# Fitting a minibinder to Gp28

The binder covers a largely helical surface of Gp28, a baseplate hub distal subunit, where leucine, methionine and isoleucine side chains lie among charged residues and exposed loop backbone. It is a 63-residue minibinder with two helices joined by a loop.

Target sequence: MTETKPMLKFVVPVKKLEINGKHIKIPKMGIKQHRLLKDVRSCDETLKILLDSICPGLNAAESELVMLNLCAFNGKCLEEKDGLKLSDVYICTETEFTLNGKVFKFKNPMYTSDPIIDDADFLSHHYHDPSVDFHDFPAFIMDWATGLRKTIALDTPEGTIYGGINILDRLS

Starting binder: MSDDDDSADFSRISLLLMALELVEQLFEQYPDPDISDSHRAFFEKQIEKERRKYRRYRRRRRR

Predicted starting complex, target first:
């Protein structure tokens, strides 16, 4: 039956992603986003409102991947340039490390308004056991913090590009 | 002078720059004279602040 409703049934175009089992719809930035953001005067609140409108509860790496794809879908970078594809960007956060046969597993970092500068404090914040003080660990745990701070990456013939803004620049 | 803040804050810098570029573009598409001037000044200031942090970070190349 085709005589039900003459109104526009056009779905607003979205770019569909699946990230860690989450189904995410990347929108075109339009009047909906303008209405959400027009009175906001905090950068952190702007970012939170925008990300939550797409998918709440994302960790830092997931958020960067979503934002990078939002940029591409809205013309701020290309989906492909010089053989490099946006679809090849991957989450590269390292969350497990081994010391003397013991595995230390960390939570995925969330983005926050207050960065944790000290590497041992950063590790302690993301560890499940609050009695473990990573200041008591050898200095090489700074490599653990470096790995845990990683978010997204793109491999190229010249090396790996880390971070959403760096990848955006390469695909611009 | 703190050079280690950039490494600890890079994901946030990255997210903010991407978001603010999109929002600047959005407000150019939907100008409102009473709001646009205020928003433009705010976002221009914040974009430049985050770009300065990003430039400091880029001077120290990550492996």

All structures and effects on binding described here come from computation, not experiment. Each mutant is built on the best design so far and compared with it, and its swaps carry forward only if it ranks better. Swapped residues always belong to the binder, and the partners they touch belong to the target.

## Mutant 1

What happens with histidine in place of Phe10, alanine in place of Leu15, isoleucine in place of Ala19 and tyrosine in place of Leu22? Along the first helix, Phe10 touches Ile165, Leu15 nestles among Leu47, Met67 and Tyr111, Ala19 grazes Leu47, and Leu22 meets Met29, Leu70 and Cys71.

Predicted binding is greatly reduced, and no reliable pose emerges. Shrinking Leu15 may leave a cavity, while tyrosine may crowd its site.

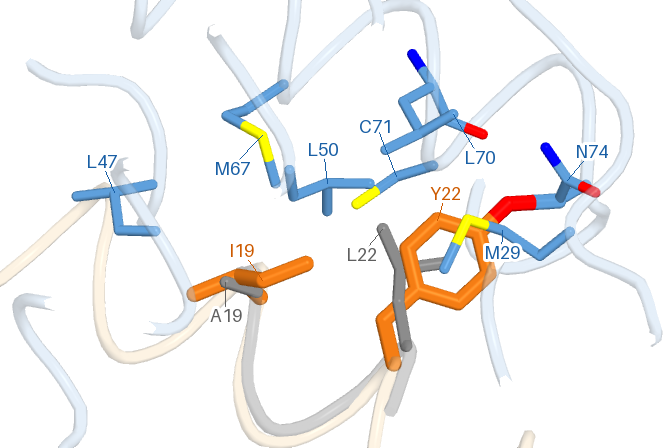
Tyrosine in place of Leu22 and isoleucine in place of Ala19, with old side chains gray, new ones orange and target residues, including Met29, Leu47 and Leu70, blue. Dashes in these pictures mark polar contacts in a single prediction; a bond that most other predictions lack is treated as absent in the text.

## Mutant 2

How does the binder fare with methionine in place of Ser14, tyrosine in place of Leu22 and phenylalanine in place of Gln46? Ser14 hydrogen-bonds to the backbone of Gly164 and Ile165, Leu22 meets Leu70, and Gln46 touches Cys43 from the second helix.

It ranks far worse, with its placement uncertain. Methionine cannot reproduce serine's hydroxyl bonds, though the recurring tyrosine is also suspect.

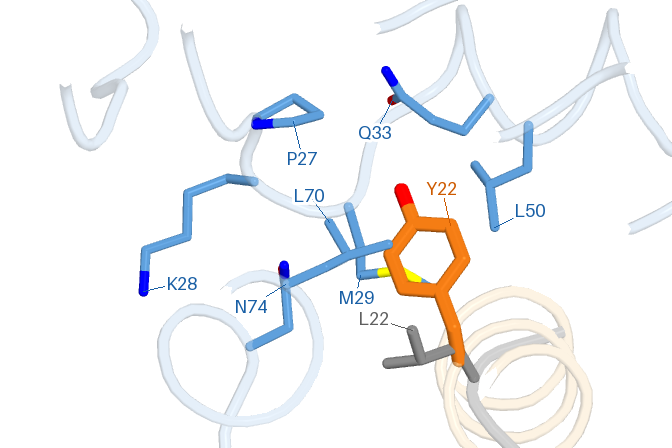
Tyrosine in place of Leu22, near target Met29, Leu50 and Leu70.

## Mutant 3

What follows from lysine in place of Ser7, phenylalanine in place of Leu26, tryptophan in place of Phe42 and glutamate in place of Arg61? Leu26 rests against Met29, Gly30, Gln33 and His34, and Phe42 covers Arg41, Ser42 and Cys43. The others have no steady partner.

Predicted binding is improved, making this the best design so far. Both new rings keep their predecessors' partners, and Lys7 reaches Ile117. Larger aromatics may cover these patches more fully, but no swap can be credited alone.

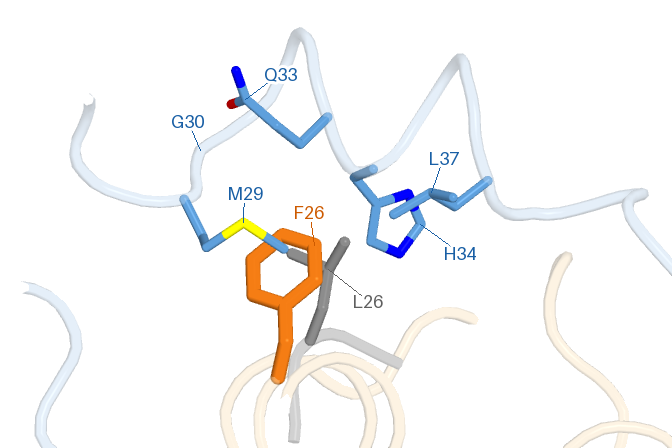
Phenylalanine in place of Leu26, beside target Met29, Gln33 and His34.

## Mutant 4

What about phenylalanine in place of Leu22, tyrosine in place of Phe27 and arginine in place of His39? Leu22 lies against Leu70, Phe27 touches His34 and Leu37, and His39 hydrogen-bonds to Arg41 and nearby backbone.

Predicted affinity decreases. Phe22 additionally reaches Leu50 and Asn74, but Tyr27 loses Leu37, and Arg39 bonds to backbone while giving up Lys38 and Arg41. These losses may outweigh the added packing.

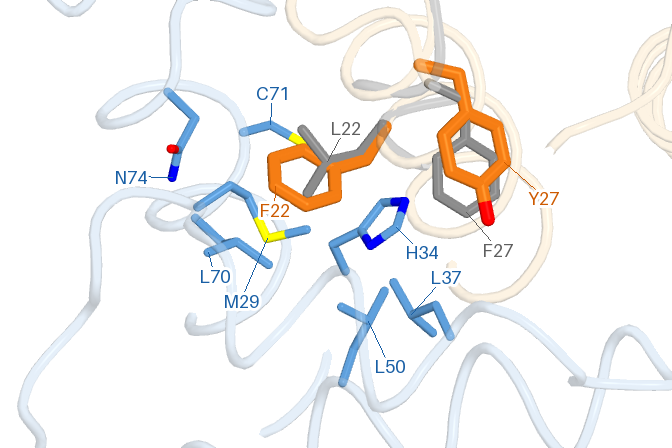
Phenylalanine in place of Leu22 and tyrosine in place of Phe27, with target His34, Leu37 and Leu70.

## Mutant 5

What is the effect of tyrosine in place of Phe10, isoleucine in place of Leu20 and tryptophan in place of Glu21? Phe10 leans on Ile165 and Leu20 on Cys43, while Glu21 only brushes Lys76, Ile165 and Leu168.

The combination is computed to be unfavorable. Ile20 keeps Cys43 and Trp21 meets Lys76 and Leu168, but binder Tyr10 and Met18 both lose Ile165. Uncovering that hydrophobic side chain is a plausible cost.

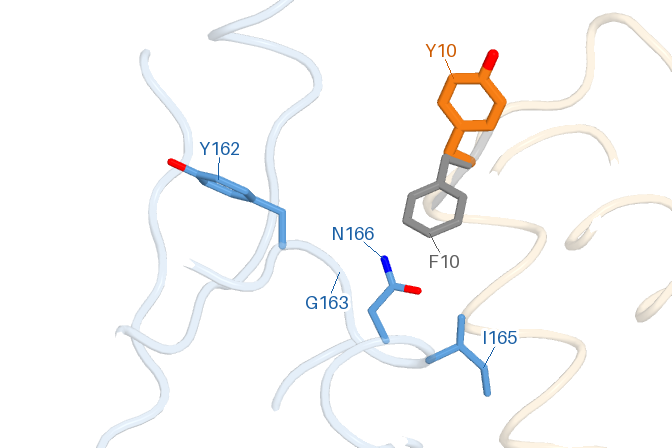
Tyrosine in place of Phe10, with target Tyr162 and Ile165.

## Mutant 6

Where do threonine in place of Arg12, glutamine in place of His39 and lysine in place of Glu44 leave the design? Arg12 forms a salt bridge with Asp44, His39 bonds to Arg41 and the backbone of Lys38 and Val40, and Glu44 has no lasting contact.

It ranks better and becomes the best design so far. Thr12 touches Tyr111 and bonds to Thr112's backbone. Gln39 keeps histidine's bonding partners and adds Leu37's backbone, while binder Phe43 gains Val40 and Thr46. A flexible amide probably suits this target loop, though its contribution is not isolated.

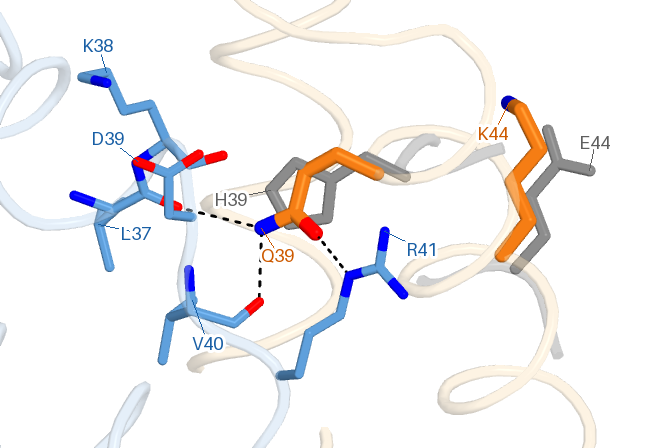
Glutamine in place of His39 and lysine in place of Glu44, with target Leu37 through Arg41.

## Mutant 7

What comes of glycine in place of Ala8, phenylalanine in place of Leu17 and tyrosine in place of Ile35? Ala8 grazes Ile116, Leu17 touches Ile165, and Ile35, in the connecting loop, rests on His34 and Lys38.

These swaps are predicted to be very damaging. Phe17 keeps Ile165, but binder Phe10 and Met18 lose it, and Tyr35 only skims Lys38. The ring at position 17 may displace its neighbors.

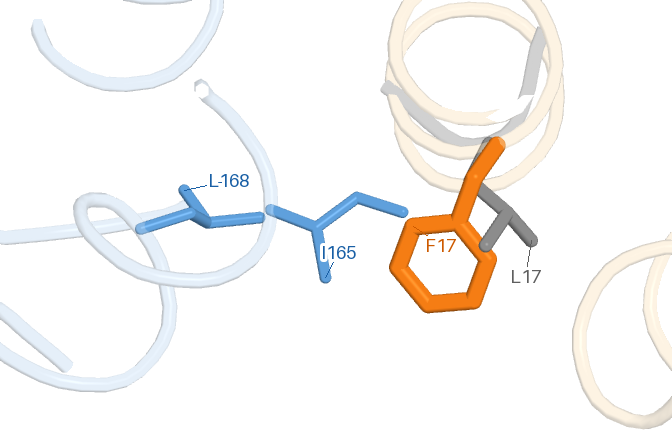
Phenylalanine in place of Leu17, near target Ile165 and Leu168.

## Mutant 8

How does the first helix take tyrosine in place of Phe10, aspartate in place of Ser14, asparagine in place of Leu15 and glutamine in place of Leu16? Phe10 and Ser14 contact Ile165, Ser14 also bonds to Glu64, and both leucines touch Leu47 and Tyr111.

Predicted affinity decreases sharply, with no dependable pose. Burying polar amides is probably costly, and aspartate may repel target Glu64.

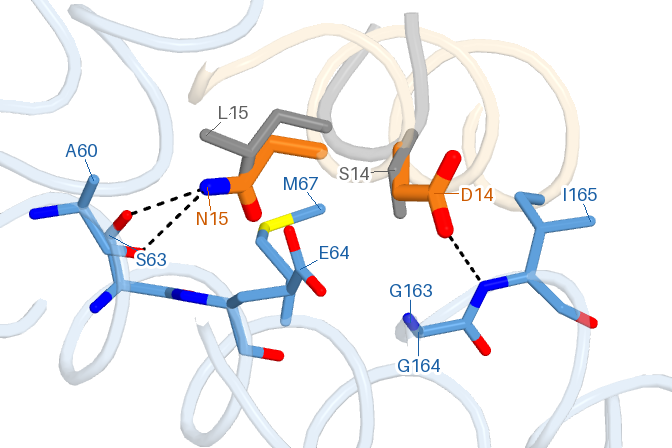
Asparagine in place of Leu15 and aspartate in place of Ser14, with target Glu64, Met67 and Ile165.

## Mutant 9

What changes with tyrosine in place of Ser14, isoleucine in place of Met18 and tyrosine in place of Phe43? Ser14 bonds to Glu64 and nearby backbone, Met18 reaches among Glu64, Met67, Leu68 and Leu168, and Phe43 covers Val40 and Thr46.

The mutant ranks much worse. Tyr43 gains a hydrogen bond to Thr46, but Tyr14 loses serine's bonds and Ile18 no longer reaches Glu64 or Leu68. A small hydroxyl and an unbranched chain seem the better fit here.

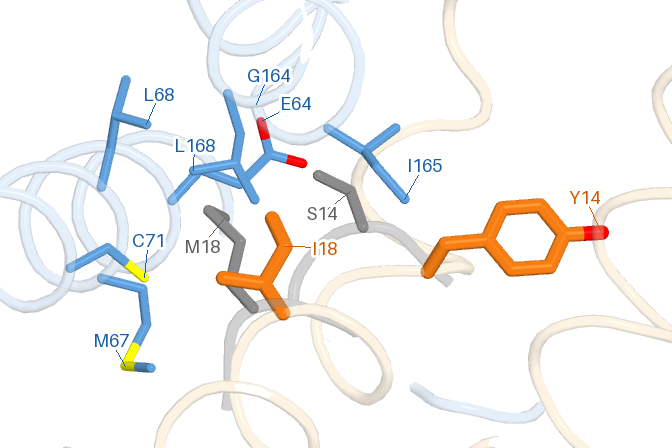
Isoleucine in place of Met18 and tyrosine in place of Ser14, among target Glu64, Leu68 and Ile165.

## Mutant 10

What results from leucine in place of Ala8, arginine in place of Leu16 and phenylalanine in place of Tyr54? Ala8 brushes Ile116, Leu16 contacts Cys43, Leu47 and Tyr111, and Tyr54 touches Ile165 and bonds to Asn166.

Predicted binding is essentially unchanged, so the swaps are not kept. Leu8 grazes Ile117, Arg16 pairs with Asp44 and bonds to Tyr111, and Phe54 packs without hydrogen bonding. Gains and losses may cancel.

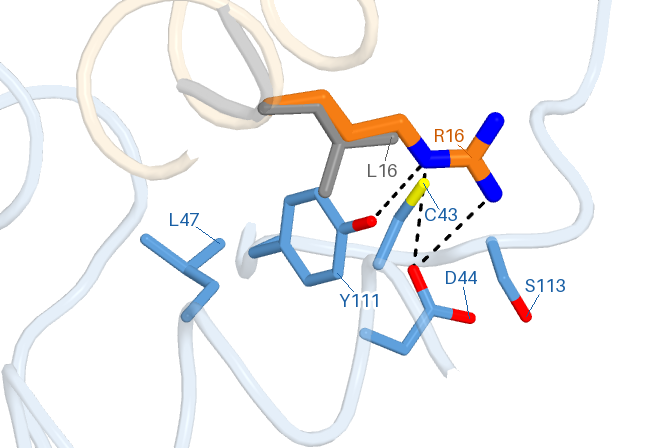
Arginine in place of Leu16, near target Asp44 and Tyr111.

## Mutant 11

What about phenylalanine in place of Leu20, methionine in place of Phe26, isoleucine in place of Arg51 and histidine in place of Tyr54? Leu20 touches Cys43 and Phe26 the Met29 patch. Arg51 and Tyr54 flank Ile165, bonding to Asp169 and Asn166 respectively.

This set is computed to be highly unfavorable. The binder shifts: Met26 stays on its patch, but Phe20 and Ile51 disengage and His54 merely grazes Asp114. Losing the second helix's polar anchors may explain the movement.

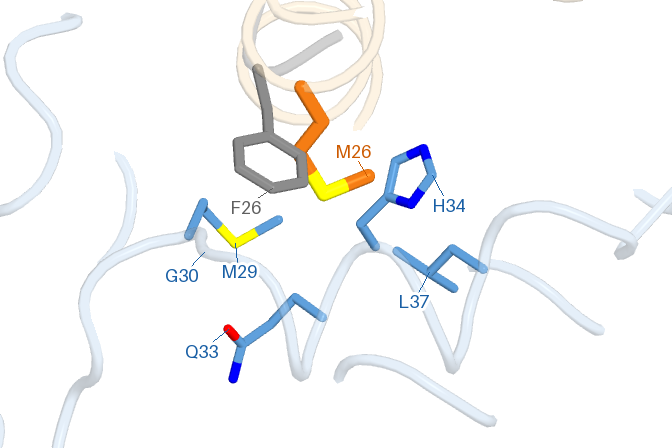
Methionine in place of Phe26, beside target Met29, His34 and Leu37.

## Mutant 12

What happens with methionine in place of Gln25, tyrosine in place of Asp34 and lysine in place of Arg58? Gln25 bonds to Asn74's backbone, Asp34 skims His34, and Arg58 bonds to Asn166.

The swaps are predicted to be tolerated, ranking about the same, and are not carried forward. Met25 lies against Gly75 and Lys76, Tyr34's backbone bonds to His34, and Lys58 hardly reaches Asn166. The new contacts may offset the lost bonds.

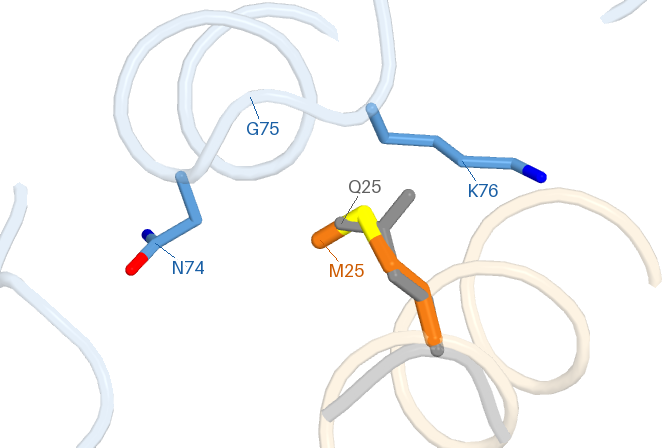
Methionine in place of Gln25, with target Asn74, Gly75 and Lys76.

## Mutant 13

How do proline in place of Leu16, leucine in place of Ala19, arginine in place of Glu21 and tyrosine in place of Phe27 fare? Leu16 and Ala19 touch Leu47, Glu21 pairs with Lys76, and Phe27 meets Leu37.

Predicted binding is severely reduced. In a shifted pose, Leu19 adds Cys43 and Thr46 and Arg21 pairs with Asp169, but binder Ser11 and Ser14 lose their bonds to Glu64. Proline may distort the helix, and the bulkier leucine may push it aside.

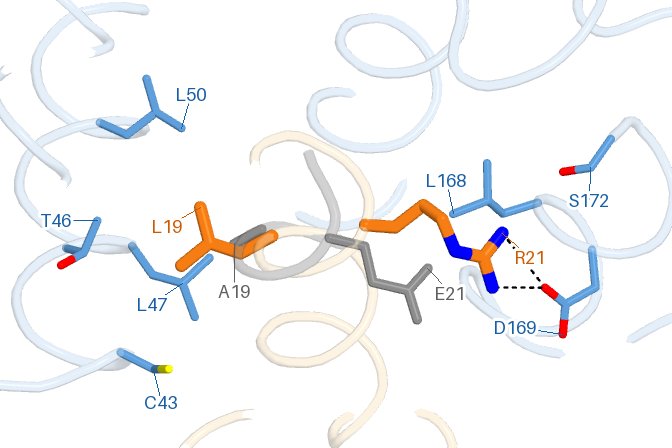
Leucine in place of Ala19 and arginine in place of Glu21, with target Leu47 and Asp169.

## Mutant 14

What is the effect of glutamine in place of Phe10, lysine in place of Ser11 and phenylalanine in place of Gln39? Phe10 covers Ile165, Ser11 bonds to Glu64, and Gln39 bonds to backbone around Lys38.

Predicted affinity decreases steeply. Gln10 and Lys11 make only glancing contacts, while Phe39 rests on Lys38 and Val40 without hydrogen bonds. Packing apparently cannot replace what is lost.

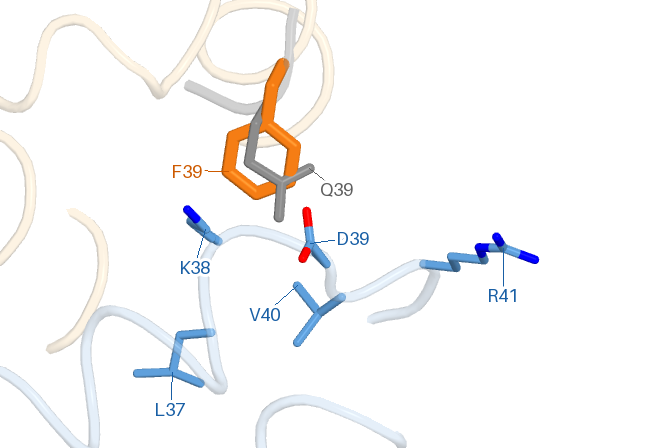
Phenylalanine in place of Gln39, beside target Lys38 and Val40.

## Mutant 15

What follows from methionine in place of Leu17, lysine in place of Leu20, methionine in place of Phe27 and tyrosine in place of Ile35? Leu17 touches Ile165, Leu20 meets Cys43, Phe27 meets Leu37, and Ile35 covers His34 and Lys38.

The design ranks far worse and cannot be placed reliably. Contacts therefore offer no explanation, though a charge at position 20 could disturb packing.

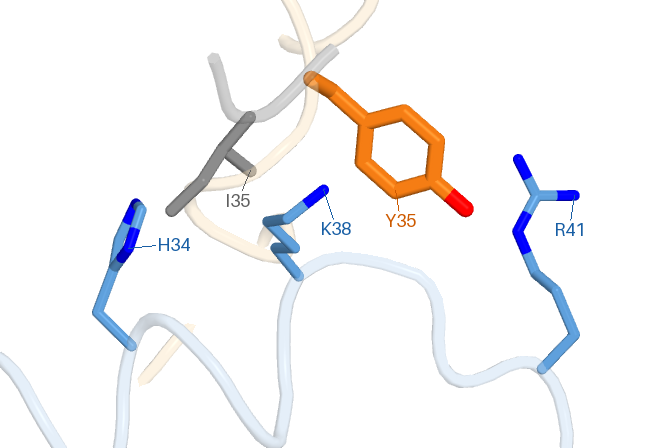
Tyrosine in place of Ile35, overlaid on the earlier design's pose, with target His34, Lys38 and Arg41.

## Mutant 16

What comes of serine in place of Asp9, tyrosine in place of Phe10, phenylalanine in place of Leu22 and lysine in place of Ser38? Their respective partners include Ile116, Ile165, Leu70 and Arg41.

Together they are predicted to be highly damaging. Tyr10 leaves Ile165 to bond with Asn166 and Tyr162's backbone, Phe22 again adds Leu50 and Asn74, and Lys38 loses Arg41. The tyrosine hydroxyl may draw its ring away, and arginine may repel the lysine.

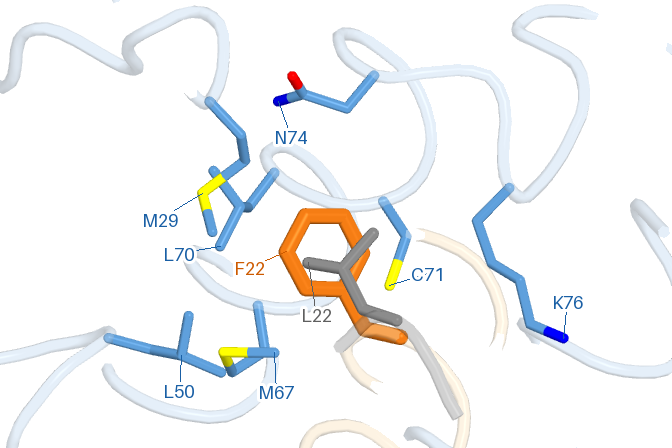
Phenylalanine in place of Leu22, among target Met29, Leu50 and Leu70.

## Mutant 17

How does the interface respond to aspartate in place of Leu22, isoleucine in place of Gln39, histidine in place of Trp42 and tryptophan in place of Gln46? Leu22 contacts Met29 and Leu70, Gln39 bonds to target backbone, and Trp42 and Gln46 touch Cys43.

Predicted binding is greatly reduced, leaving no trustworthy pose. Likely costs are a charge in a hydrophobic site and the loss of Gln39's amide.

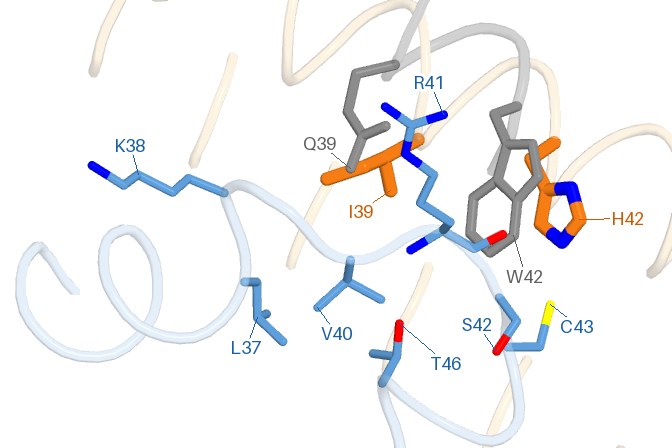
Isoleucine in place of Gln39 and histidine in place of Trp42, with target Lys38, Arg41 and Cys43.

## Mutant 18

What changes with phenylalanine in place of Leu20, arginine in place of Glu21 and aspartate in place of Ser36? Leu20 touches Cys43, Glu21 pairs with Lys76, and Ser36 grazes Arg41.

The mutant is computed to be strongly unfavorable. Phe20 adds Thr46, Arg21 pairs with Asp169, and Asp36 has no steady partner. Elsewhere, binder Ser11 loses its bond to Glu64 and binder Ala19 loses Leu47, suggesting that the larger residues disturb the helix's seating.

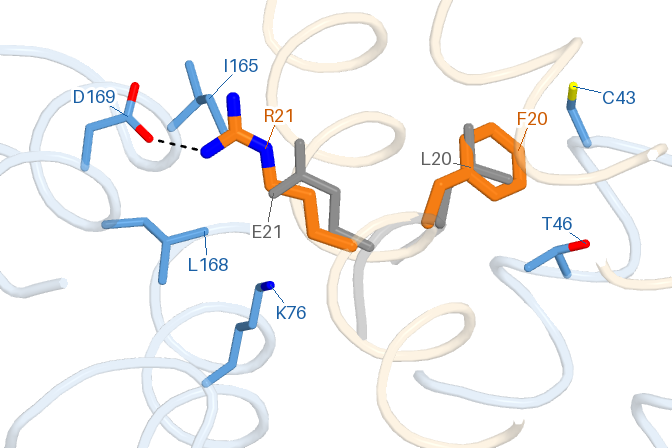
Arginine in place of Glu21 and phenylalanine in place of Leu20, with target Cys43, Lys76 and Asp169.

## What Gp28 wants from a binder

Mutant 6 is the best design overall and ranks better than the start. It carries Lys7, Phe26, Trp42 and Glu61 from mutant 3, plus Thr12, Gln39 and Lys44.

Final binder: MSDDDDKADFSTISLLLMALELVEQFFEQYPDPDISDSQRAWFKKQIEKERRKYRRYRRRERR

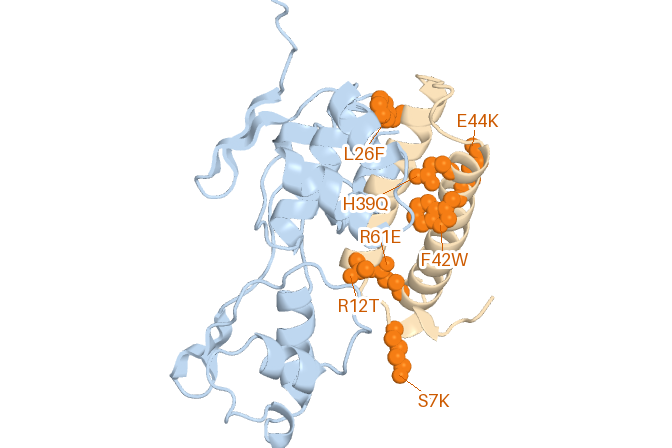
The final complex, with the target pale blue, the binder pale orange and side chains that differ from the start as orange spheres.

Because every mutant combines swaps, preferences at single positions are inferences. The predictions favor a hydrophobic first helix, with binder Leu15, Met18 and Leu22 along target Leu47, Met67 and Leu70, and Phe10 on target Ile165. Small hydroxyls at binder positions 11 and 14 suit target Glu64, and glutamate at 21 complements target Lys76. The best design also has large aromatics at 26 and 42, an amide at 39 for the target's exposed backbone, and Arg51 and Tyr54 anchoring the second helix.

The predictions disfavor polar residues or alanine at 15, rings or a negative charge at 22, bulk at 14, proline within the first helix, arginine at 21 and hydrophobic residues at 39. Added contacts alone do not mean better predicted binding: mutants that gain new partners while separating binder position 10 from target Ile165 consistently rank worse.